# Side-chain changes in a minibinder against a YfiR family protein

An arginine on one helix of the target, a YfiR family protein from an unclassified Rheinheimera, hydrogen-bonds along the backbone of a loop in the 76-residue starting minibinder. All structures and outcomes here reflect a computational prediction of the interface, not a laboratory measurement.

Target sequence: MTRRSEIKVKPQLRAPKTRTLFVLLAGFCLALTGKTAAESALDQQKFIGVQAAYIFNLARFVQWPALGSSTFQICLLGELQQKLTTQLQQGTKDKTIQSLPVQILAIDPALLSQAEAEQQLQQCRVLYLMVDPAETGWALLAQLKQPQILRIAAPQVTSQHFSQVDLVFEQGRILLYLNSDSLQQSGLQVNPALLSIARQRTKS

Starting binder: MISQDKIARILFEEIEGGDAEFDDDIIVLVFGPYFDEDEELDVFKGYAYYDNKLYKFELEVDEDDEVYSVEVEEKN

Here is the predicted structure of the unmutated complex.
């Protein structure tokens, strides 16, 4: 079923575009020498919001068979990303997954010992890989593949064996790739709609 | 910058109608954003899932985060 909403023609007198055009011309001159810091920050902000939404909403396509904790933990593995962490915390405030409030945990190799990371990984239901786990220097690789952890790789990660869902940056967009065999072996129930959205990938 | 919550509300209204009470069970996955330089619009494409139905969408907003266009199509 297709729904189409025609937006009323906006008033031609709505916004004088003179200021916008003047700013764009100044930005164009700077673009001949490279992007400005303000322009790059604006682009990064948009992609951070999309990543945060992907992490949260992907978890809503998955059913965990047993949750014994009081919160649903989403863990971020890698160097602390303050803007992403903040966006996730704000976007999940007052929301639940499987009737549990969401908690965001950072697992940063520069801030945690291996023992601390092992303890936090035991709590994770979602693990967002911002770094290839093999590059952390931790001997935690078996704990990262625990059953019932949904492992999602960020666009900058070229993990070959750890993720079940890859976010891939292509032509200004973030696309989803799934390893369906790994997901089926995890004991997680995946909504069939997600299989229709994402591209299939055979790892190896 | 249009928020992900505002996108979800816009898509819900397009799917269920303007008189329906917003249901936050809607799930949205956005591919993008993409800036159309010719139209000076931010373009958001992706999928919405609600009431066991999957929808493909395209949403265009101007620099003030006001909706320029929205199109939603149920994917069979």
């Amino acid at each position: 079923m297709t729904r189409r909403s025609e937006i009323k023609v906006k008033p031609q007198l709505r916004a004088p575009k003179t200021r916008t055009l003047f700013v764009l011309l100044a930005g164009f001159c700077l673009a001949l020498t490279g992007k400005t810091a303000a322009e790059s920050a604006l682009d990064q902000q948009k992609f951070i919001g999309v990543q945060a939404a992907y992490i949260f909403n992907l978890a809503r396509f998955v059913q965990w068979p047993a949750l014994g904790s009081s919160t649903f933990q989403i863990c971020l593995l890698g160097e602390l990303q303050q803007k992403l962490t903040t966006q996730l915390q704000q976007g999940t405030k007052d929301k639940t997954i499987q009737s549990l409030p969401v908690q965001i945990l950072a697992i940063d190799p520069a801030l945690l010992s291996q023992a601390e990371a092992e303890q936090q990984l035991q709590q994770c239901r979602v693990l967002y890989l911002m770094v290839d786990p093999a590059e952390t220097g931790w001997a935690l690789l078996a704990q990262l593949k625990q059953p019932q952890i949904l492992r999602i790789a960020a666009p900058q990660v070229t993990s070959q064996h750890f993720s079940q869902v890859d976010l891939v940056f292509e032509q200004g967009r973030i696309l989803l790739y799934l390893n369906s065999d790994s997901l089926q072996q995890s004991g997680l129930q995946v909504n069939p709609a997600l299989l229709s959205i994402a591209r299939q990938r055979t790892k190896s | 910058m249009i928020s992900q919550d505002k996108i979800a509300r816009i898509l819900f209204e397009e799917i269920e109608g303007g008189d329906a009470e917003f249901d936050d069970d809607i799930i949205v996955l956005v591919f993008g954003p993409y800036f159309d330089e010719d139209e000076e619009l931010d373009v958001f494409k992706g999928y919405a899932y609600y009431d066991n139905k999957l929808y493909k969408f395209e949403l265009e907003v101007d620099e003030d985060d006001e909706v320029y266009s929205v199109e939603v199509e149920e994917k069979n």

That arginine is target R60, and the loop spans binder residues 24 to 26. The binder's first strand then runs past target F61, N57, Y54 and F47, while its second and third strands cover target A193 and I197.

Each step mutates the parent sequence, meaning the best design so far. Residues belong to the binder unless marked as the target's.

## The first helix and the far end of the first strand

Step 1 changes Q to K at position 4, E to R at position 16 and E to D at position 63. Versus the parent sequence, this variant is probably a much weaker binder. Q4 rests against target A53, E16 grazes target R3, and E63 has no lasting contact, whereas the variant cannot be placed reliably at all. Added positive charge may suit this basic site poorly, although no mutation is tested alone.

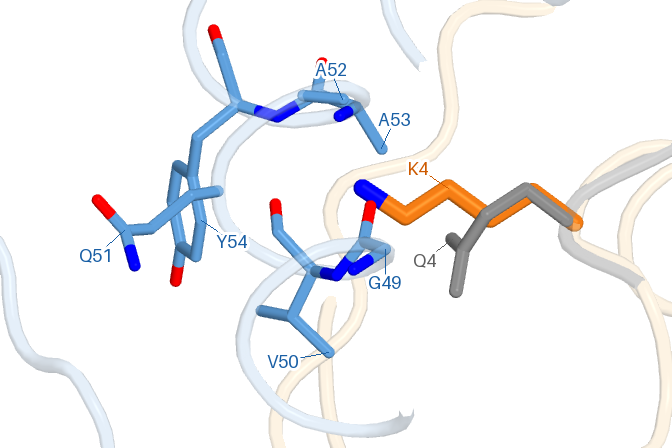
Q to K at position 4, overlaid on the earlier pose near target V50, A53 and Y54, with the old side chain gray, the new one orange and target residues blue. Only one of the repeated predictions is pictured each time, with dashes for its possible hydrogen bonds; the text goes by what most predictions agree on, which may be fewer bonds.

Step 2 changes M to E at position 1, G to E at position 32 and D to Y at position 42. The main finding is that this set greatly strengthens the predicted interaction. G32 only brushes the target, but E32 lies against target R173, plausibly adding surface and a complementary charge. Positions 1 and 42 lose touch with target K46. As the binder shifts, L29 leaves target N57 and I197, and F31 leaves target L175. E32 is the likeliest contributor, though it is not isolated, and all three mutations enter the parent sequence.

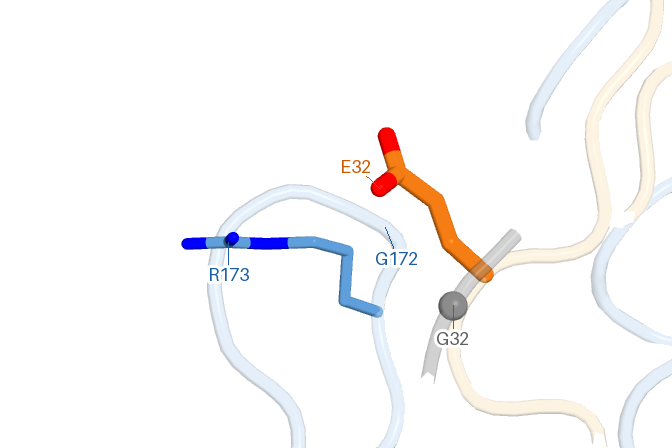
G to E at position 32, beside target G172 and R173.

Step 3 changes E to R at position 1, I to E at position 15 and F to L at position 35. For this variant, the expected strength of binding shrinks sharply. None of these residues holds a steady target contact in the parent sequence, and no dependable pose emerges, so contacts do not explain the loss.

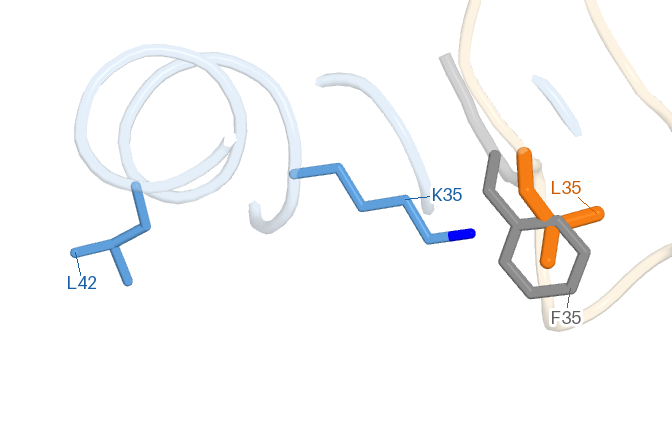
F to L at position 35, with target K35 and L42.

## The sheet face and its surroundings

Step 4 changes D to E at position 38 and L to E at position 54. Placed in the parent sequence, the pair shifts predicted binding very unfavorably. D38 has no stable partner, but L54, on the third strand, sits against target I197. The variant has no credible docked position, perhaps because a carboxylate is costly to bury on that nonpolar patch.

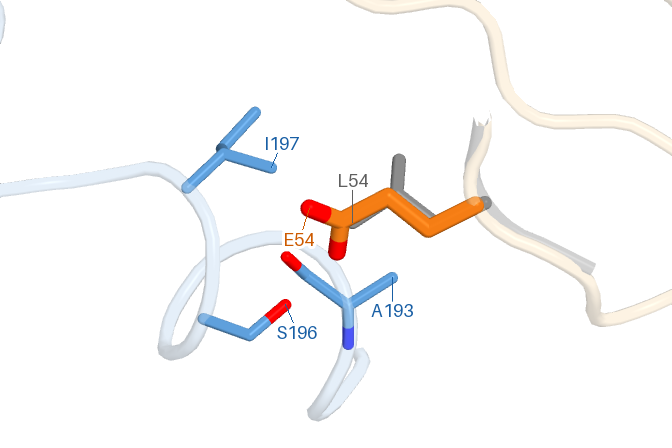
L to E at position 54, overlaid on the earlier pose near target A193, S196 and I197.

Step 5 changes D to W at position 25, L to F at position 29 and Y to A at position 34. Carrying these mutations, the modelled complex appears far less stable. F29 keeps the leucine's contacts with target Y54 and F61 and adds target N57, L58, L176 and I197. In the shifted pose, F31 gains packing and E32 forms a salt bridge with target R173. However, W25 loses the backbone hydrogen bond to target R60, while position 34 stays out of contact. The extra packing may fail to compensate for a disturbed loop.

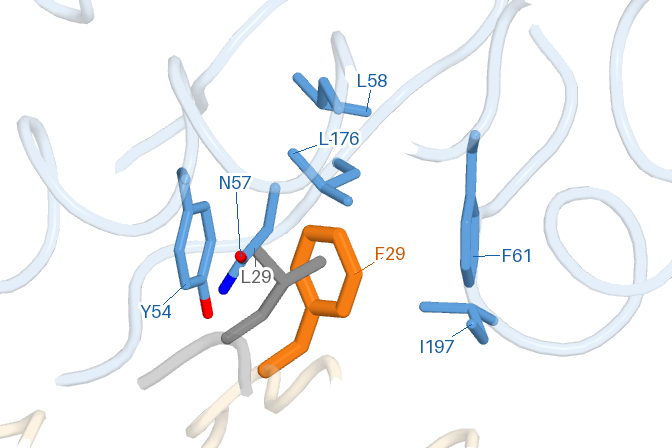
L to F at position 29, among target Y54, N57, L58, F61, L176 and I197.

Step 6 changes G to I at position 17, Y to D at position 42 and N to Q at position 76. Against the parent sequence, the prediction is about equivalent. None of these positions engages the target before or after. A shift brings F31 onto target I197 but puts E71 near the like-charged target E6. The parent sequence stays, and the tolerated reversion suggests that Y42 contributes little to the gain in step 2.

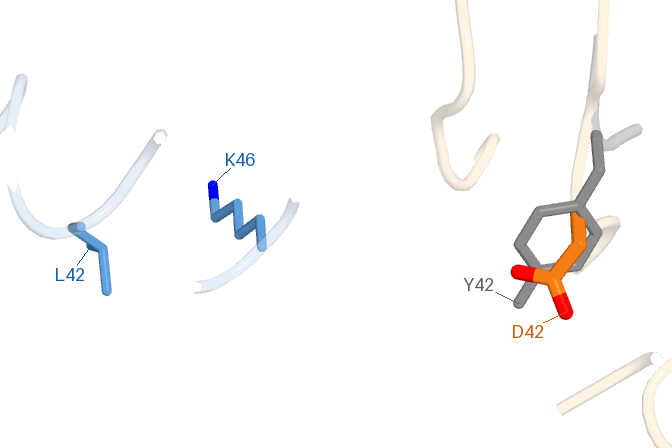
Y to D at position 42, with target L42 and K46.

Step 7 changes L to F at position 54, K to I at position 56 and V to M at position 67. Compared with the parent sequence, the variant is predicted to be much the weaker binder. Of the original residues, only L54 touches the target, at I197 of the target helix. The variant's placement is uncertain, and an aromatic ring may be too bulky here.

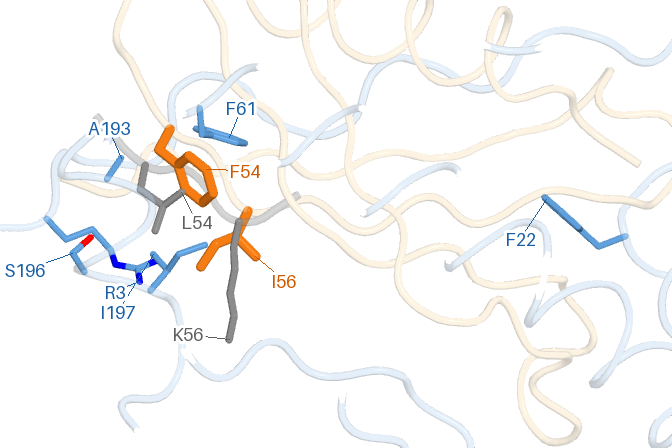
L to F at position 54 and K to I at position 56, with target F61, A193, S196 and I197.

## The first and second strands

Step 8 changes E to P at position 14, E to P at position 32 and E to Q at position 73. The key result is a greatly weakened predicted interaction. The glutamates contact target R14, R173 and T20, respectively, and no reliable complex forms without them. Proline lacks an amide hydrogen and restricts the backbone, so it could distort both the helix and the first strand.

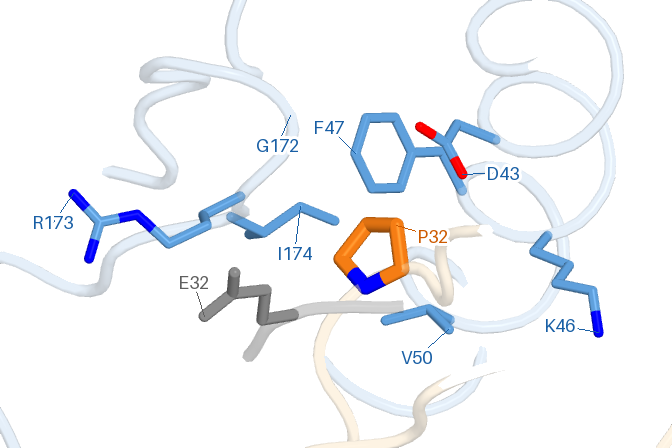
E to P at position 32, overlaid on the earlier pose near target F47, V50, R173 and I174.

Step 9 changes Y to K at position 49, S to D at position 69 and E to K at position 73. Computed binding strength falls steeply for this variant. Y49 lies against target F61 and A193 and hydrogen-bonds to target N191, E73 bonds to target T20, and S69 has no steady partner. The new pose is unresolved, possibly because lysine cannot replace the tyrosine's flat packing surface.

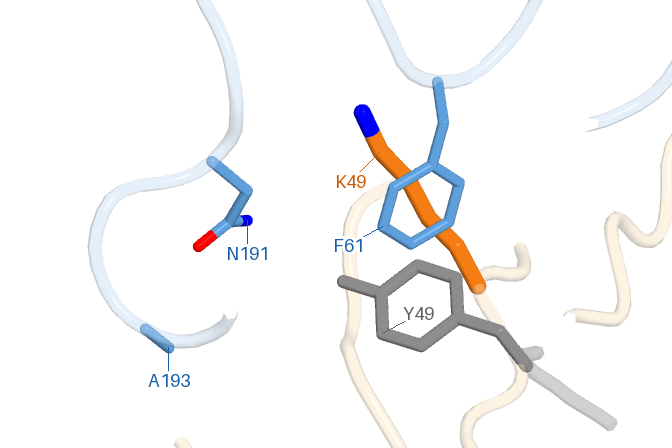
Y to K at position 49, with target F61, N191 and A193.

Step 10 changes F to L at position 31, E to G at position 32 and V to Y at position 70. Introduced into the parent sequence, these mutations move predicted binding unfavorably. L31 preserves the backbone hydrogen bond with target I174, and Y70 gains packing against target I7 and V9. G32, however, only skims target V50 and R173, and the altered pose puts K45 near target R173 and E71 near target E6. Lost packing and these like-charge approaches may explain the decline, consistent with a useful role for E32.

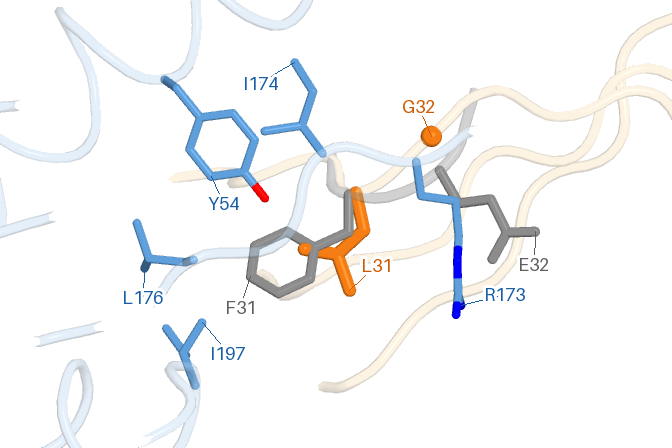
F to L at position 31 and E to G at position 32, with target Y54, R173 and I174.

Step 11 changes V to I at position 30 and Y to E at position 49. With this pair, the computed complex appears much less stable. V30 bonds to target Y54 through its backbone, which isoleucine could in principle also do. That makes loss of the Y49 ring beside target F61 the likelier cause, although the variant yields no trustworthy pose.

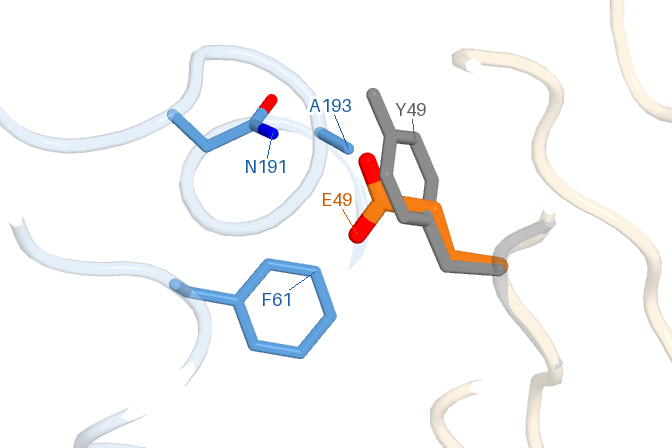
Y to E at position 49, overlaid on the earlier pose near target F61, N191 and A193.

Step 12 changes E to D at position 14 and I to Q at position 27. Relative to the parent sequence, the prediction is far worse. E14 touches target R14, and I27 nestles among target N57, R60 and F61. The variant finds no convincing placement, perhaps because a polar amide fills the isoleucine's niche poorly.

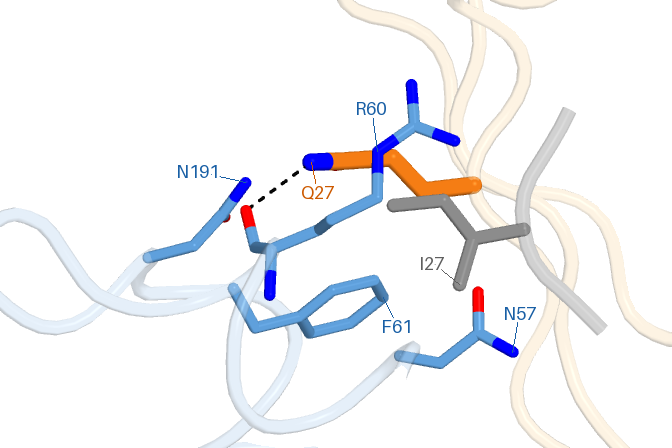
I to Q at position 27, with target N57, R60, F61 and N191.

Step 13 changes F to L at position 31, Y to N at position 49 and Y to I at position 55. Versus the parent sequence, this variant is expected to bind far more weakly. Its contacts cannot be assigned with confidence. Y55 has no steady contact to lose, and L31 keeps the bond to target I174 in step 10, so suspicion again falls on removing Y49.

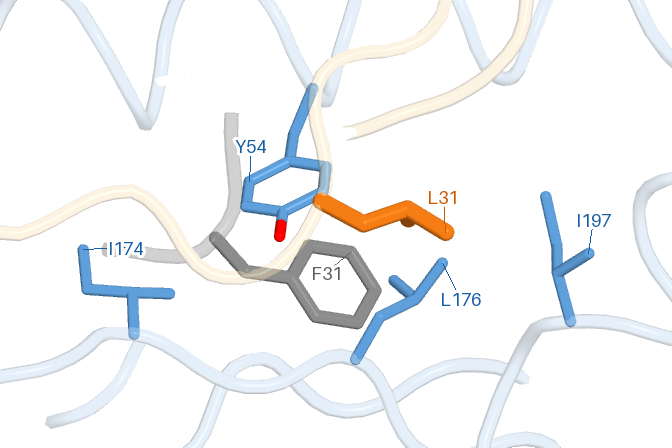
F to L at position 31, with target Y54, I174, L176 and I197.

## Contacts with the target helices

Step 14 changes L to Y at position 54, K to D at position 56 and E to R at position 74. The notable effect is a severe weakening of the modelled interaction. L54 meets target I197, K56 has no regular partner, and E74 merely grazes target T18. The variant docks unreliably, which fits poor tolerance of a ring at position 54, although both aromatic variants also replace K56.

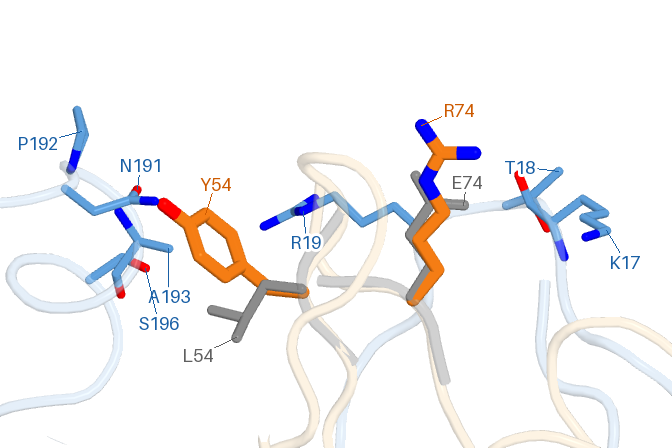
L to Y at position 54 and E to R at position 74, overlaid on the earlier pose near target T18, A193 and S196.

Step 15 changes D to S at position 5 and V to T at position 30. For this variant, predicted binding strength shrinks. S5 loses the aspartate's salt bridge to target K95, while T30 retains the backbone bond to target Y54 in a shifted pose. The missing charge pair is the simplest explanation, though threonine's polarity may also matter.

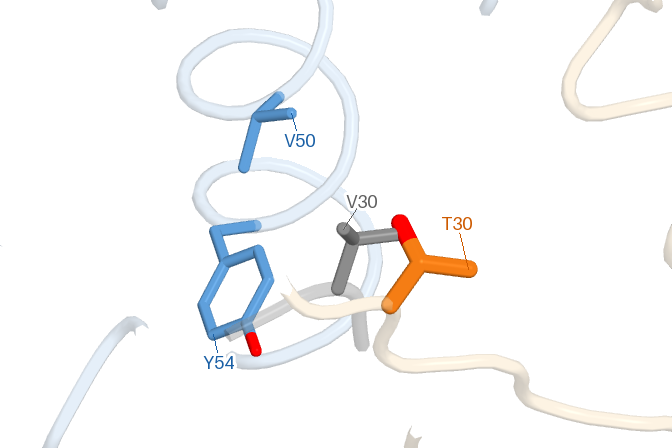
V to T at position 30, beside target V50 and Y54.

Step 16 changes F to Q at position 31 and P to M at position 33. Placed in the parent sequence, the pair shifts predicted binding favorably. Q31 maintains backbone pairing with target I174. M33 keeps the proline's contacts with target F47 and V50 and also reaches target K46, while the pose adjusts and L29 regains target I197. The longer, flexible methionine may fit this helical surface better, but its effect cannot be separated from that of Q31. Both mutations are carried forward.

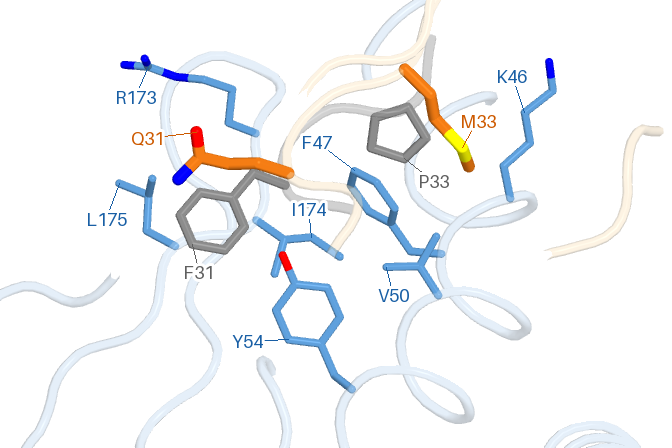
F to Q at position 31 and P to M at position 33, with target K46, F47, V50 and I174.

## The fourth strand and the target's N-terminal segment

Step 17 changes L to V at position 54, Y to H at position 68 and E to K at position 73. Carrying these mutations, the modelled complex appears about as stable as that of the parent sequence, which is retained. V54 touches target A193 as well as target I197, suggesting that a smaller aliphatic residue suffices. H68 loses backbone pairing with target I7, and K73 loses glancing contacts with target M1 and T2, at no evident net cost.

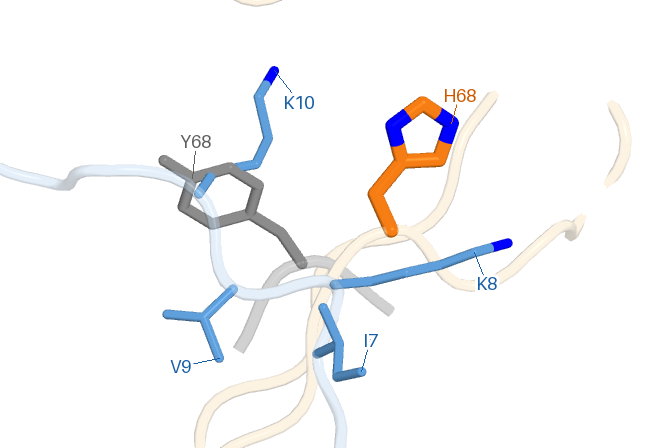
Y to H at position 68, with target I7, K8, V9 and K10.

Step 18 changes Y to E at position 49, Y to L at position 68 and V to I at position 70. Against the parent sequence, predicted binding is worse. E49 still touches target F61 but loses target A193 and the hydrogen bond to target N191. Positions 68 and 70 also lose backbone pairing with target I7 and S5, so either region could account for the decline.

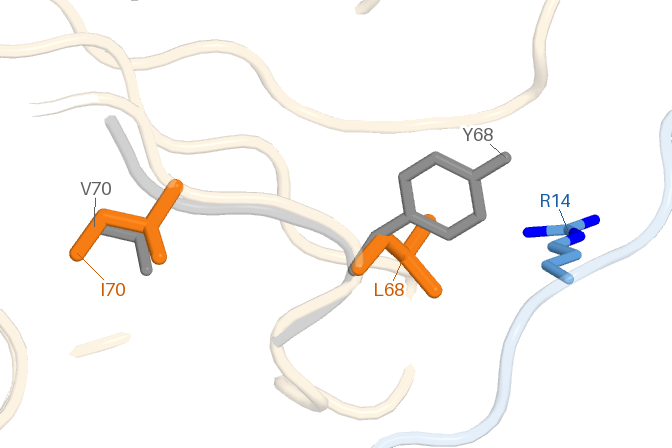
Y to L at position 68 and V to I at position 70, with the old binder overlaid on the new pose and target R14 shown.

## The interface as a whole

The best design comes from step 16. It carries E1, Q31, E32, M33 and Y42, has a confidently modelled interface, and is predicted to bind far better than the starting binder.

Final binder: EISQDKIARILFEEIEGGDAEFDDDIIVLVQEMYFDEDEELYVFKGYAYYDNKLYKFELEVDEDDEVYSVEVEEKN

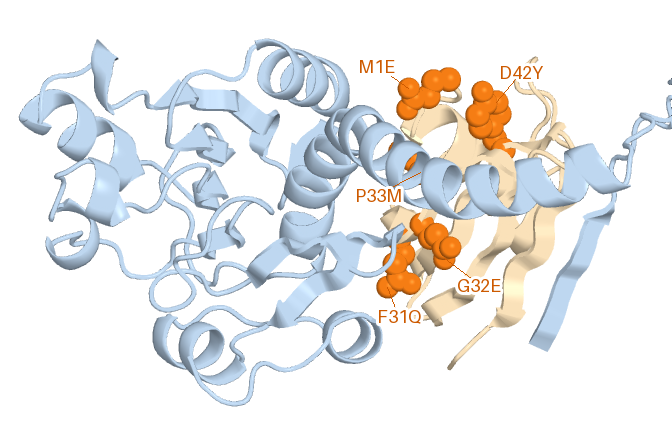
The final complex, with the target pale blue, the binder pale orange and side chains that differ from the start as orange spheres.

The predictions favor a binder whose loop and first strand offer backbone hydrogen bonds to target R60, N57, Y54 and I174. Around target F61 and I197, they favor aliphatic residues at positions 27 and 29, leucine or valine at position 54, and a tyrosine at position 49 that also bonds to target N191. Acidic residues at positions 5 and 32 suit target K95 and R173, and M33, together with Q31, suits the surface around target F47. The fourth strand pairs with the target's N-terminal segment, although those contacts vary between poses.

The predictions disfavor charged or small polar replacements for Y49, a charge or ring at position 54, a polar residue at position 27, added bulk at positions 25 and 29, and proline at positions 14 and 32. Because every step combines mutations, these preferences remain inferences, best supported at positions 49 and 54.